The target is the SecY-interacting protein from Pseudaeromonas.

Target sequence: MSDQVVSALSAFFERWLRYQSSRLLPLRVALDPDWVSPCLHGPVVDGQQCWRPTLRQAPGSMANLESALNTRFHPAVAAFYGHWFSQPLQASFKGLSLTLLQPWNEADYERLQENLLAHWLMQRRLKLPESHFLATTRRDDRVISLDNLSGAVQLEQLGVGCVAVLATDLATFLNRLEPLVAPVPGEVGD

Starting nanobody, numbered sequentially along the chain: QVQLQESGGGSVQAGGSLRLSCVASGSTSLLGVMDWYRQAPGKQRELVAGITFVGRTKYGDFVKGRFTISRDNAKNTVYLQMDSLKPEDTAVYYCAARPLYWSPGGRRYWGHGTQVTVSS

This is the structural model for those sequences.
């Protein structure tokens, strides 16, 4: 199960990279010396540097969050967030545009964990099923999330809960993702 | 996008108090960390205080217990209570925030700033 998520995510990175390359879209980010990443490579040119999705040297864990909440996260969460560093990836799922989230660096992984915790506690406060966000959508009140109990990937309306099931599991969801064009550097600050 | 509006700045004598507010609008239900920064003329912008969505706080070393950050998630508002003000606290104070579902590589959203002036 977790191997299937890691494999599906790796395969999606390859399709995504191929898609950008086939459209002659260089992957660059604005230089921020206070926000560096293992993803960065090559020389700085015009205040920008090239990047690529990059495998972590050691997988990240969710054990600290599980311990703090006295619970077990669905294993797909650590498989999804704990293996790579990357910029967010533009994609679509059956015509639904989305931005797949990934941490940029170790500090960003820690921030991500705090935000996963905040989302979990929000769901509990609202008496909604616990879930883990995976992607943003064009609507700021809708995210794509993983249901903690079932592992299904769902469209979630914040404050309401699941409004549609997109896939029975994360690997299936990732294998069906289609790449979209990455943002042009410098137009929206990245 | 998130828009941040500071208020509550002004002039006060040393030893006095001020309370800054920052209201977030737009997709504000999605804010994770909210911070206060300050910048005095000729100096680098520095962190004053930060607060996470779940209420964990951090403070710059110079605060030494004089300032208190708090937030009201229902009003999407962060506050900075500043007590025992010193002339060294004179600066433009900025509110900053990051979305809860923040993308890697994204930047902080910044307010326009509010002037705090402490007379000796």

All structures and binding outcomes here are computed by a model, not measured.

What does Leu30Gly + Phe53Tyr do to the starting nanobody? Leu30 in CDR1 grazes the target's Leu158, while Phe53 in CDR2 rests against the target's helical residues Ala118 and Met122.

Result: Predicted binding is greatly improved, and this becomes the working design. Tyr53 keeps both contacts and adds a hydrogen bond to target Arg125, while Gly30 only brushes Met122. Elsewhere, the binder's Ser29 gains contact with target Leu158, and its Thr52 hydrogen-bonds to target Glu114. The new hydroxyl plausibly helps, but this candidate cannot separate the two substitutions.

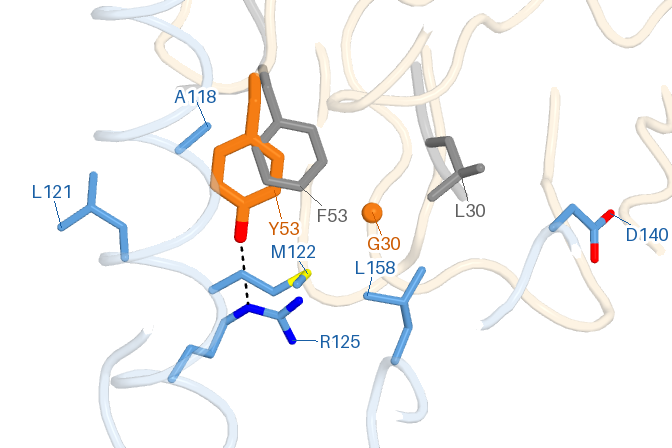
Leu30Gly + Phe53Tyr near target Ala118, Met122, Arg125 and Leu158, with old side chains gray, new ones orange and target residues blue. Each close-up shows one of several predicted models, with close polar atoms joined by dashes; the text follows the consensus of the predictions, so the two can differ.

How does Ser29Ile fare? This CDR1 serine lies against Leu158, in a target loop.

Result: Predicted binding is essentially unchanged, so serine stays. Isoleucine reaches target Met122 and Leu126 as well as Leu158, but the extra hydrophobic contact brings no evident benefit.

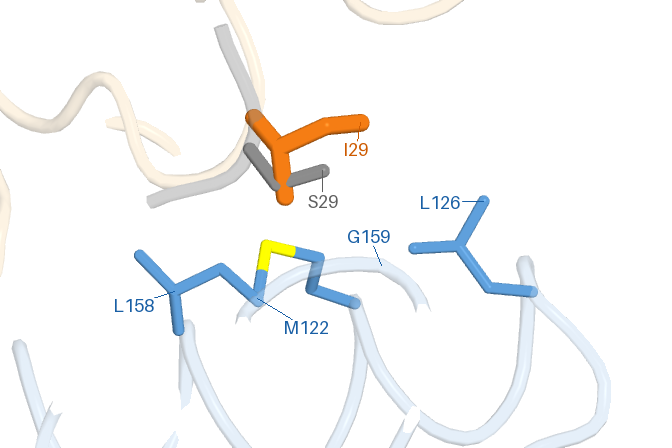
Ser29Ile beside target Met122, Leu126 and Leu158.

What about Ser29Leu, which replaces the same serine at target Leu158 with a differently branched side chain?

Result: It ranks about level with the working design and is set aside. Leucine reaches the same residues as isoleucine, while the binder's Trp102 loses its packing against target Arg111. Added hydrophobic bulk here seems merely tolerated.

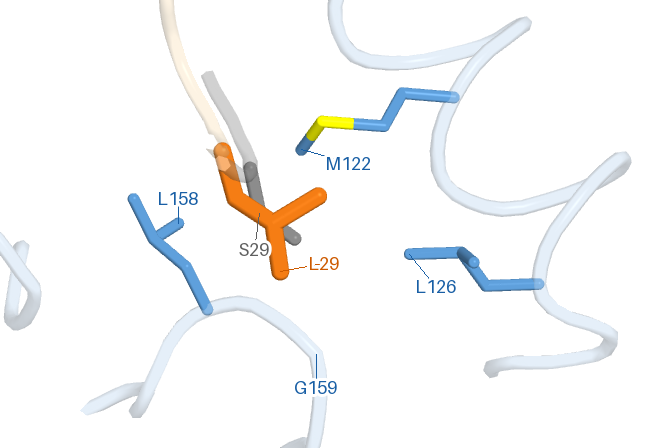
Ser29Leu beside target Met122, Leu126 and Leu158.

What happens with Pro104Val in CDR3? The proline sits against the target's loop residue Pro88.

Result: The candidate scores about the same, and proline stays. Valine contacts target Trp35 instead, apparently trading one nonpolar contact for a comparable one.

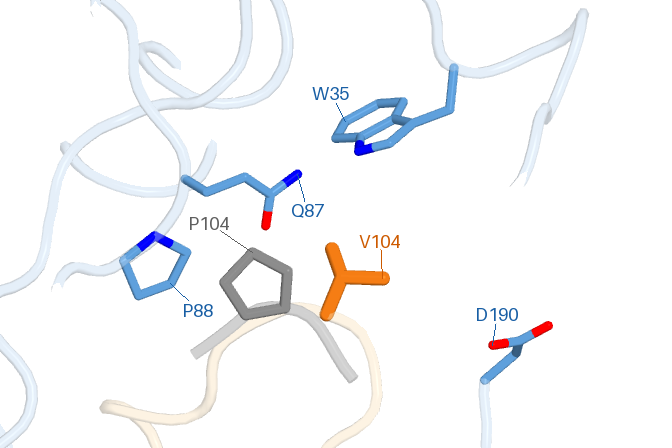
Pro104Val near target Trp35 and Pro88.

How does the CDR1 pair Ser27Asn + Gly30Arg compare? Ser27 has only glancing contact with target Asp141, as does Gly30 with target Met122.

Result: It ranks far worse and is dropped. Asn27 still just brushes Asp141, while Arg30 contacts target Leu158 and forms a salt bridge with Asp140 and a hydrogen bond to its backbone. Binder Arg56 also gains packing against target Glu114. However, binder Ser29 loses Leu158, and binder Tyr109 loses its hydrogen bond to Asp140. Arginine may displace useful partners, though either substitution could be responsible.

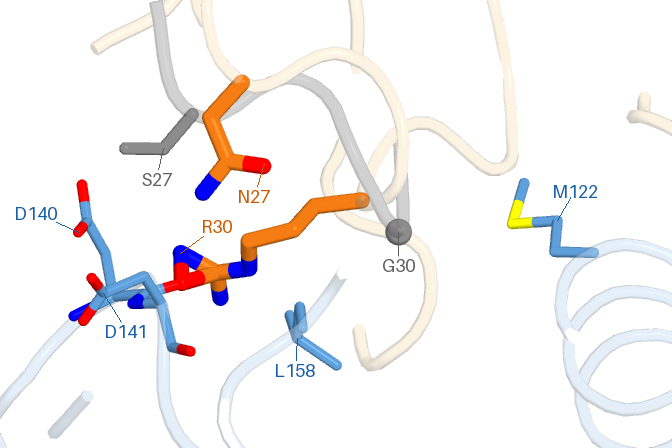
Ser27Asn + Gly30Arg near target Asp140, Asp141 and Leu158.

What is the effect of Tyr53Glu + Gly105Asp? Tyr53 covers target Ala118 and Met122 and hydrogen-bonds to Arg125, while Gly105 in CDR3 skims the target's C-terminal tail.

Result: This candidate is far less likely to bind, by the model, and is discarded. No reliable binding arrangement emerges. Glutamate could in principle pair with Arg125, but probably suits the neighboring nonpolar surface poorly. Asp105 may contribute too.

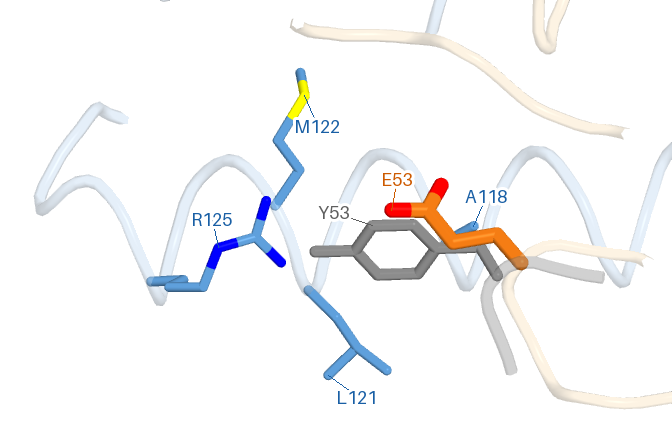
Tyr53Glu with target Ala118, Met122 and Arg125.

What does Trp102Thr do? The large CDR3 tryptophan leans on Arg111, in a target helix.

Result: It outperforms the working design in silico and is carried forward. A backbone hydrogen bond to Arg111 replaces the packing. Tryptophan made such a bond in the starting design, so it is not unique to threonine, but the smaller residue may let the loop settle into it more easily.

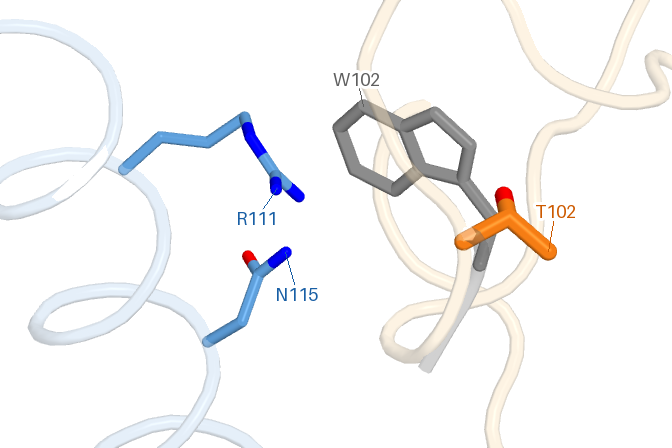
Trp102Thr beside target Arg111 and Asn115.

How about Tyr101Asn? This CDR3 tyrosine hydrogen-bonds to target His119 and nestles among His119, Phe133, Val143 and Leu158.

Result: Predicted binding is sharply reduced, and tyrosine stays. The model cannot place the variant with confidence. Asparagine can form hydrogen bonds, but is probably too short and polar to fill this largely hydrophobic pocket.

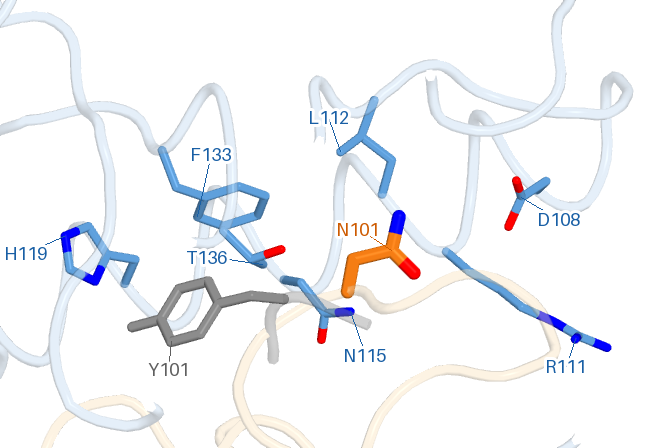
Tyr101Asn with target Asn115, His119 and Phe133.

And Tyr101Phe? This keeps the ring that sits among target Phe133, Val143 and Leu158, and removes the hydroxyl from the residue bonded to His119.

Result: It scores far below the working design and is rejected, again without a dependable complex. Together, the two variants suggest that the pocket needs both the ring and a well-placed hydroxyl.

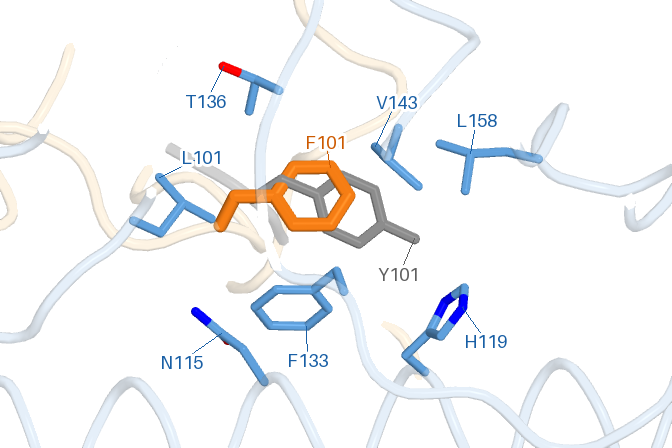
Tyr101Phe with target His119, Phe133, Val143 and Leu158.

What comes of Leu100Gln? Leu100 in CDR3 lies against target Asn115, Ala118 and His119, with a backbone hydrogen bond to Asn115.

Result: The candidate ranks far worse, so leucine remains. Its docking is uncertain. Glutamine offers the same backbone groups, so the likely problem is a polar amide where leucine provided snug nonpolar packing.

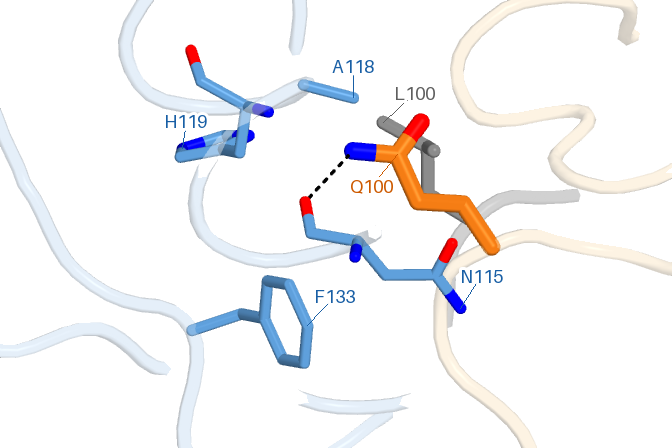
Leu100Gln with target Asn115, Ala118 and His119.

How does Leu100Glu + Arg107Asn fare? Leu100 rests on target Asn115, Ala118 and His119, and Arg107, also in CDR3, forms a salt bridge with target Asp140.

Result: It underperforms by a wide margin in silico, and neither substitution is kept. The model finds no convincing fit. Burying a charge and removing a salt bridge could each be costly, and the pair does not distinguish them.

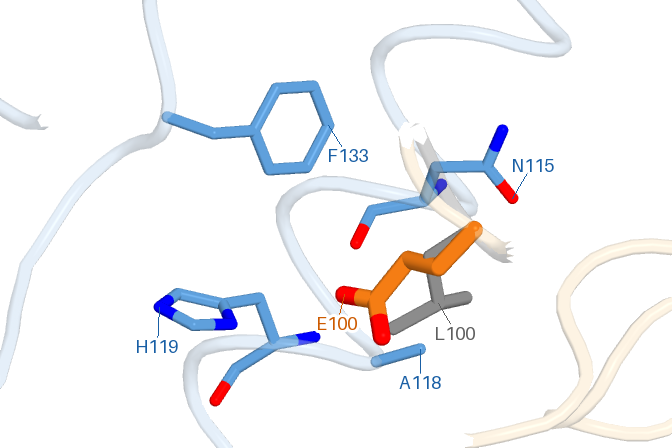
Leu100Glu, from the paired substitution, with target Asn115, Ala118 and His119.

What happens with Tyr53Arg? The tyrosine now touches target Ala118, Leu121 and Met122, alongside its hydrogen bond to Arg125.

Result: Predicted binding is greatly reduced, and tyrosine is retained. There is no trustworthy structure to inspect, but losing the ring and bringing a positive charge near Arg125 are both plausible causes.

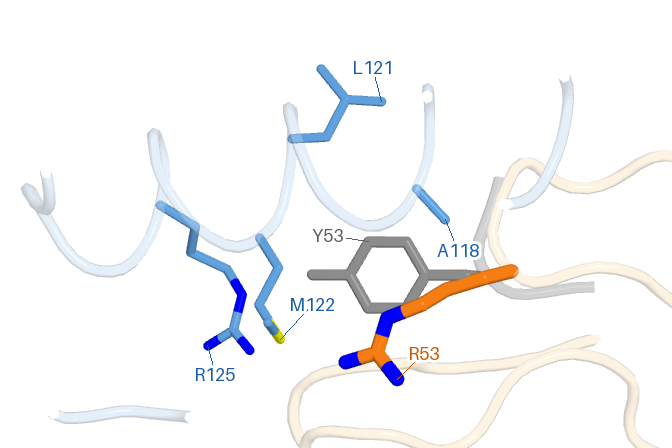
Tyr53Arg with target Ala118, Leu121, Met122 and Arg125.

What does Val54Leu change? This CDR2 valine meets the target's helix at Glu114, Leu117 and Ala118.

Result: It scores above the working design and takes its place. Leucine touches the same residues, while binder Tyr53 loses contact with target Leu121. The contacts alone do not explain the gain, though the longer side chain may fill the space better.

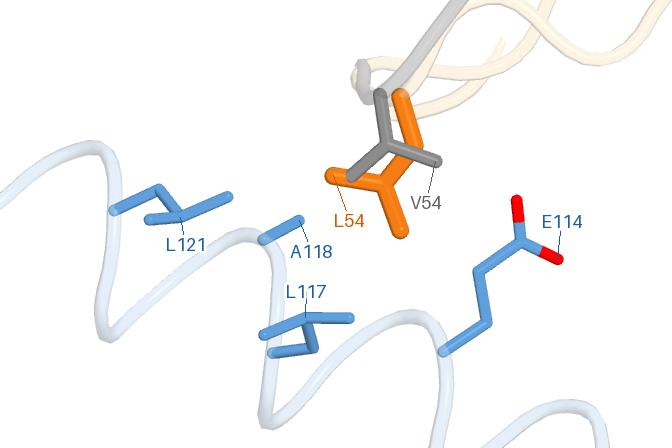
Val54Leu beside target Glu114, Leu117 and Ala118.

How does Pro104Arg compare? In the current working design, the proline rests against target Arg111.

Result: The ranking is about the same, and proline stays. Arginine forms a salt bridge with target Asp32 and lies against Trp35. As with valine, new partners bring no clear gain, suggesting a permissive position.

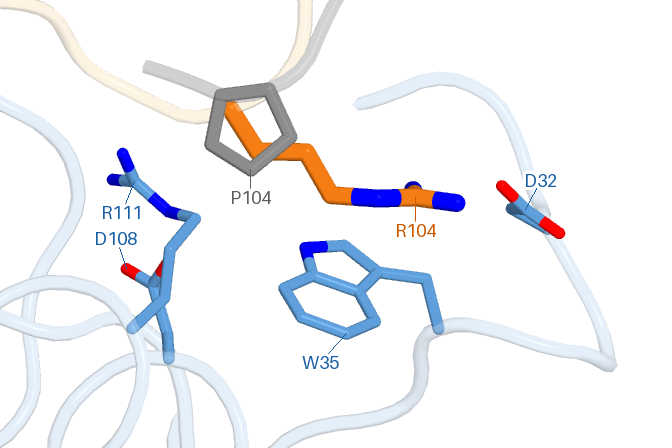
Pro104Arg near target Asp32, Trp35 and Arg111.

What about Ser29Arg? The serine still sits against target Leu158.

Result: The candidate is less likely to bind, by the model, and is not kept. Arginine touches target Leu126, Leu158 and Gly159 but gains no salt bridge. Since isoleucine and leucine were tolerated earlier, charge on this nonpolar patch is a likelier problem than bulk alone.

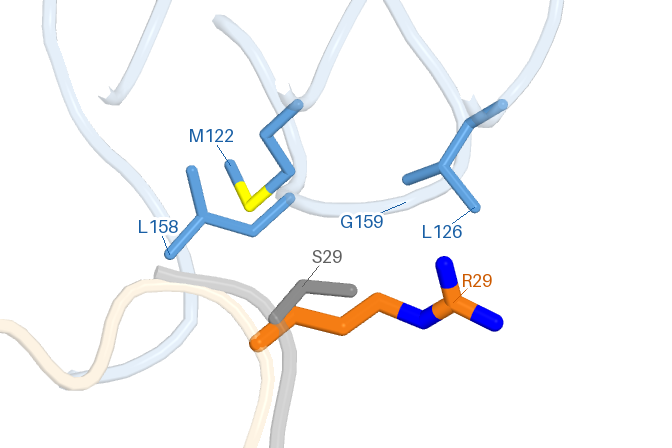
Ser29Arg beside target Leu126, Leu158 and Gly159.

What does Leu100Glu do alone? The leucine still contacts target Asn115, Ala118 and His119, and this time binder Arg107 is untouched.

Result: It ranks far worse, with no reliable placement, and leucine stays. Glutamate is thus enough to cause a large predicted loss. As with glutamine, the site appears to disfavor a polar replacement.

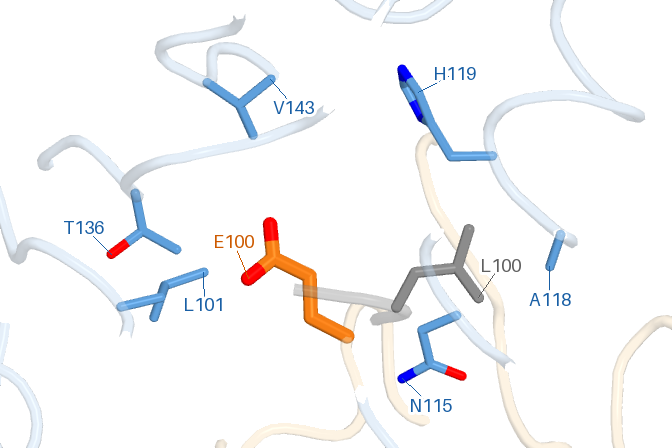
Leu100Glu laid onto the earlier design's pose, near target Asn115, Ala118 and His119.

How does Tyr53Phe, a return to the starting residue, fare? Tyr53 lies on target Ala118 and Met122 and hydrogen-bonds to Arg125.

Result: It scores far below the working design, which keeps tyrosine. Phenylalanine holds on to Ala118 but loses Met122 and the hydrogen bond. The hydroxyl may help position the ring, which supports a role for Phe53Tyr in the first candidate's gain.

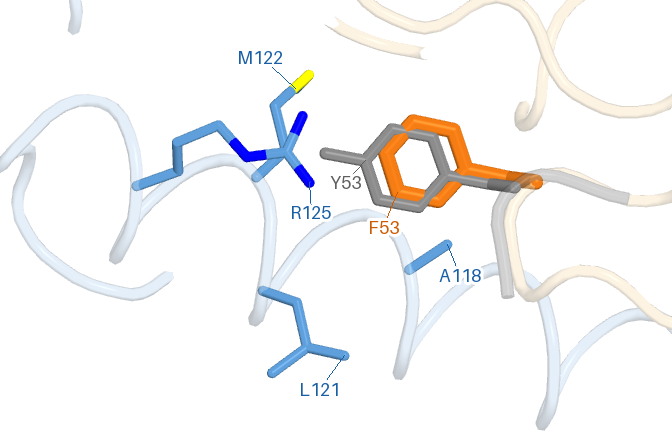
Tyr53Phe with target Ala118, Met122 and Arg125.

What is the effect of Pro99Arg? This CDR3 proline has no consistent contact with the target.

Result: Predicted binding is improved, and the substitution is kept. Arg99 lies against target Asp140 and Leu158, forming a salt bridge with Asp140 and a hydrogen bond to its backbone. Arg30 made the same contacts earlier, but here the binder's Ser29 and Tyr109 keep theirs. Position 99 seems to reach this loop without displacing them.

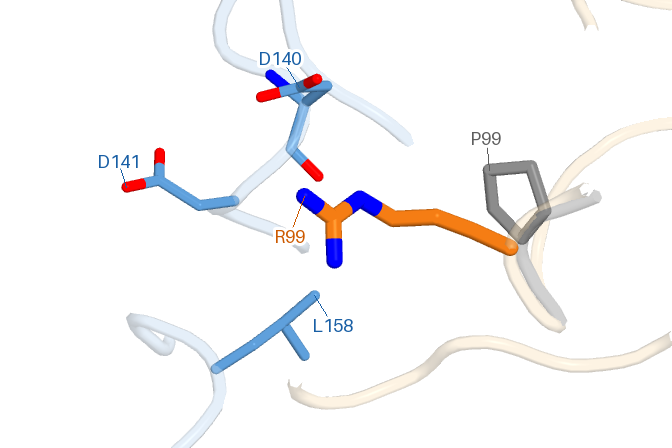
Pro99Arg beside target Asp140, Asp141 and Leu158.

The best design overall carries Leu30Gly + Phe53Tyr + Val54Leu + Pro99Arg + Trp102Thr. It ranks far better than the start, with a confidently predicted interface.

Final sequence: QVQLQESGGGSVQAGGSLRLSCVASGSTSGLGVMDWYRQAPGKQRELVAGITYLGRTKYGDFVKGRFTISRDNAKNTVYLQMDSLKPEDTAVYYCAARRLYTSPGGRRYWGHGTQVTVSS

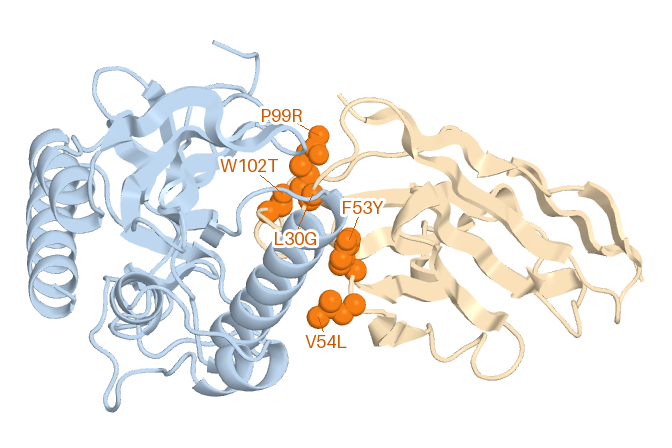
The whole final complex, with the target pale blue, the binder pale orange and side chains that differ from the start as orange spheres.

The predictions favor a binder that covers the target's helical surface with CDR2 and CDR3. In CDR3, they call for nonpolar Leu100 against target Asn115, Ala118 and His119, and for Tyr101, with both ring and hydroxyl, in the pocket by His119 and Phe133. In CDR2, they prefer leucine to valine at 54 and tyrosine at 53, although its hydrogen bond to target Arg125 is not among the final design's contacts.

Around that core, the favored contacts are polar: binder Thr52 and Arg56 meet target Glu114, binder Arg99 and Tyr109 meet target Asp140, and a compact Thr102 makes a backbone hydrogen bond with target Arg111. Position 104 tolerates valine or arginine, and position 29 tolerates hydrophobic residues, without clear gain. The predictions argue against polar side chains at 100, replacing Tyr53 or Tyr101, arginine at 29 and, more tentatively, a new salt bridge that displaces existing contacts.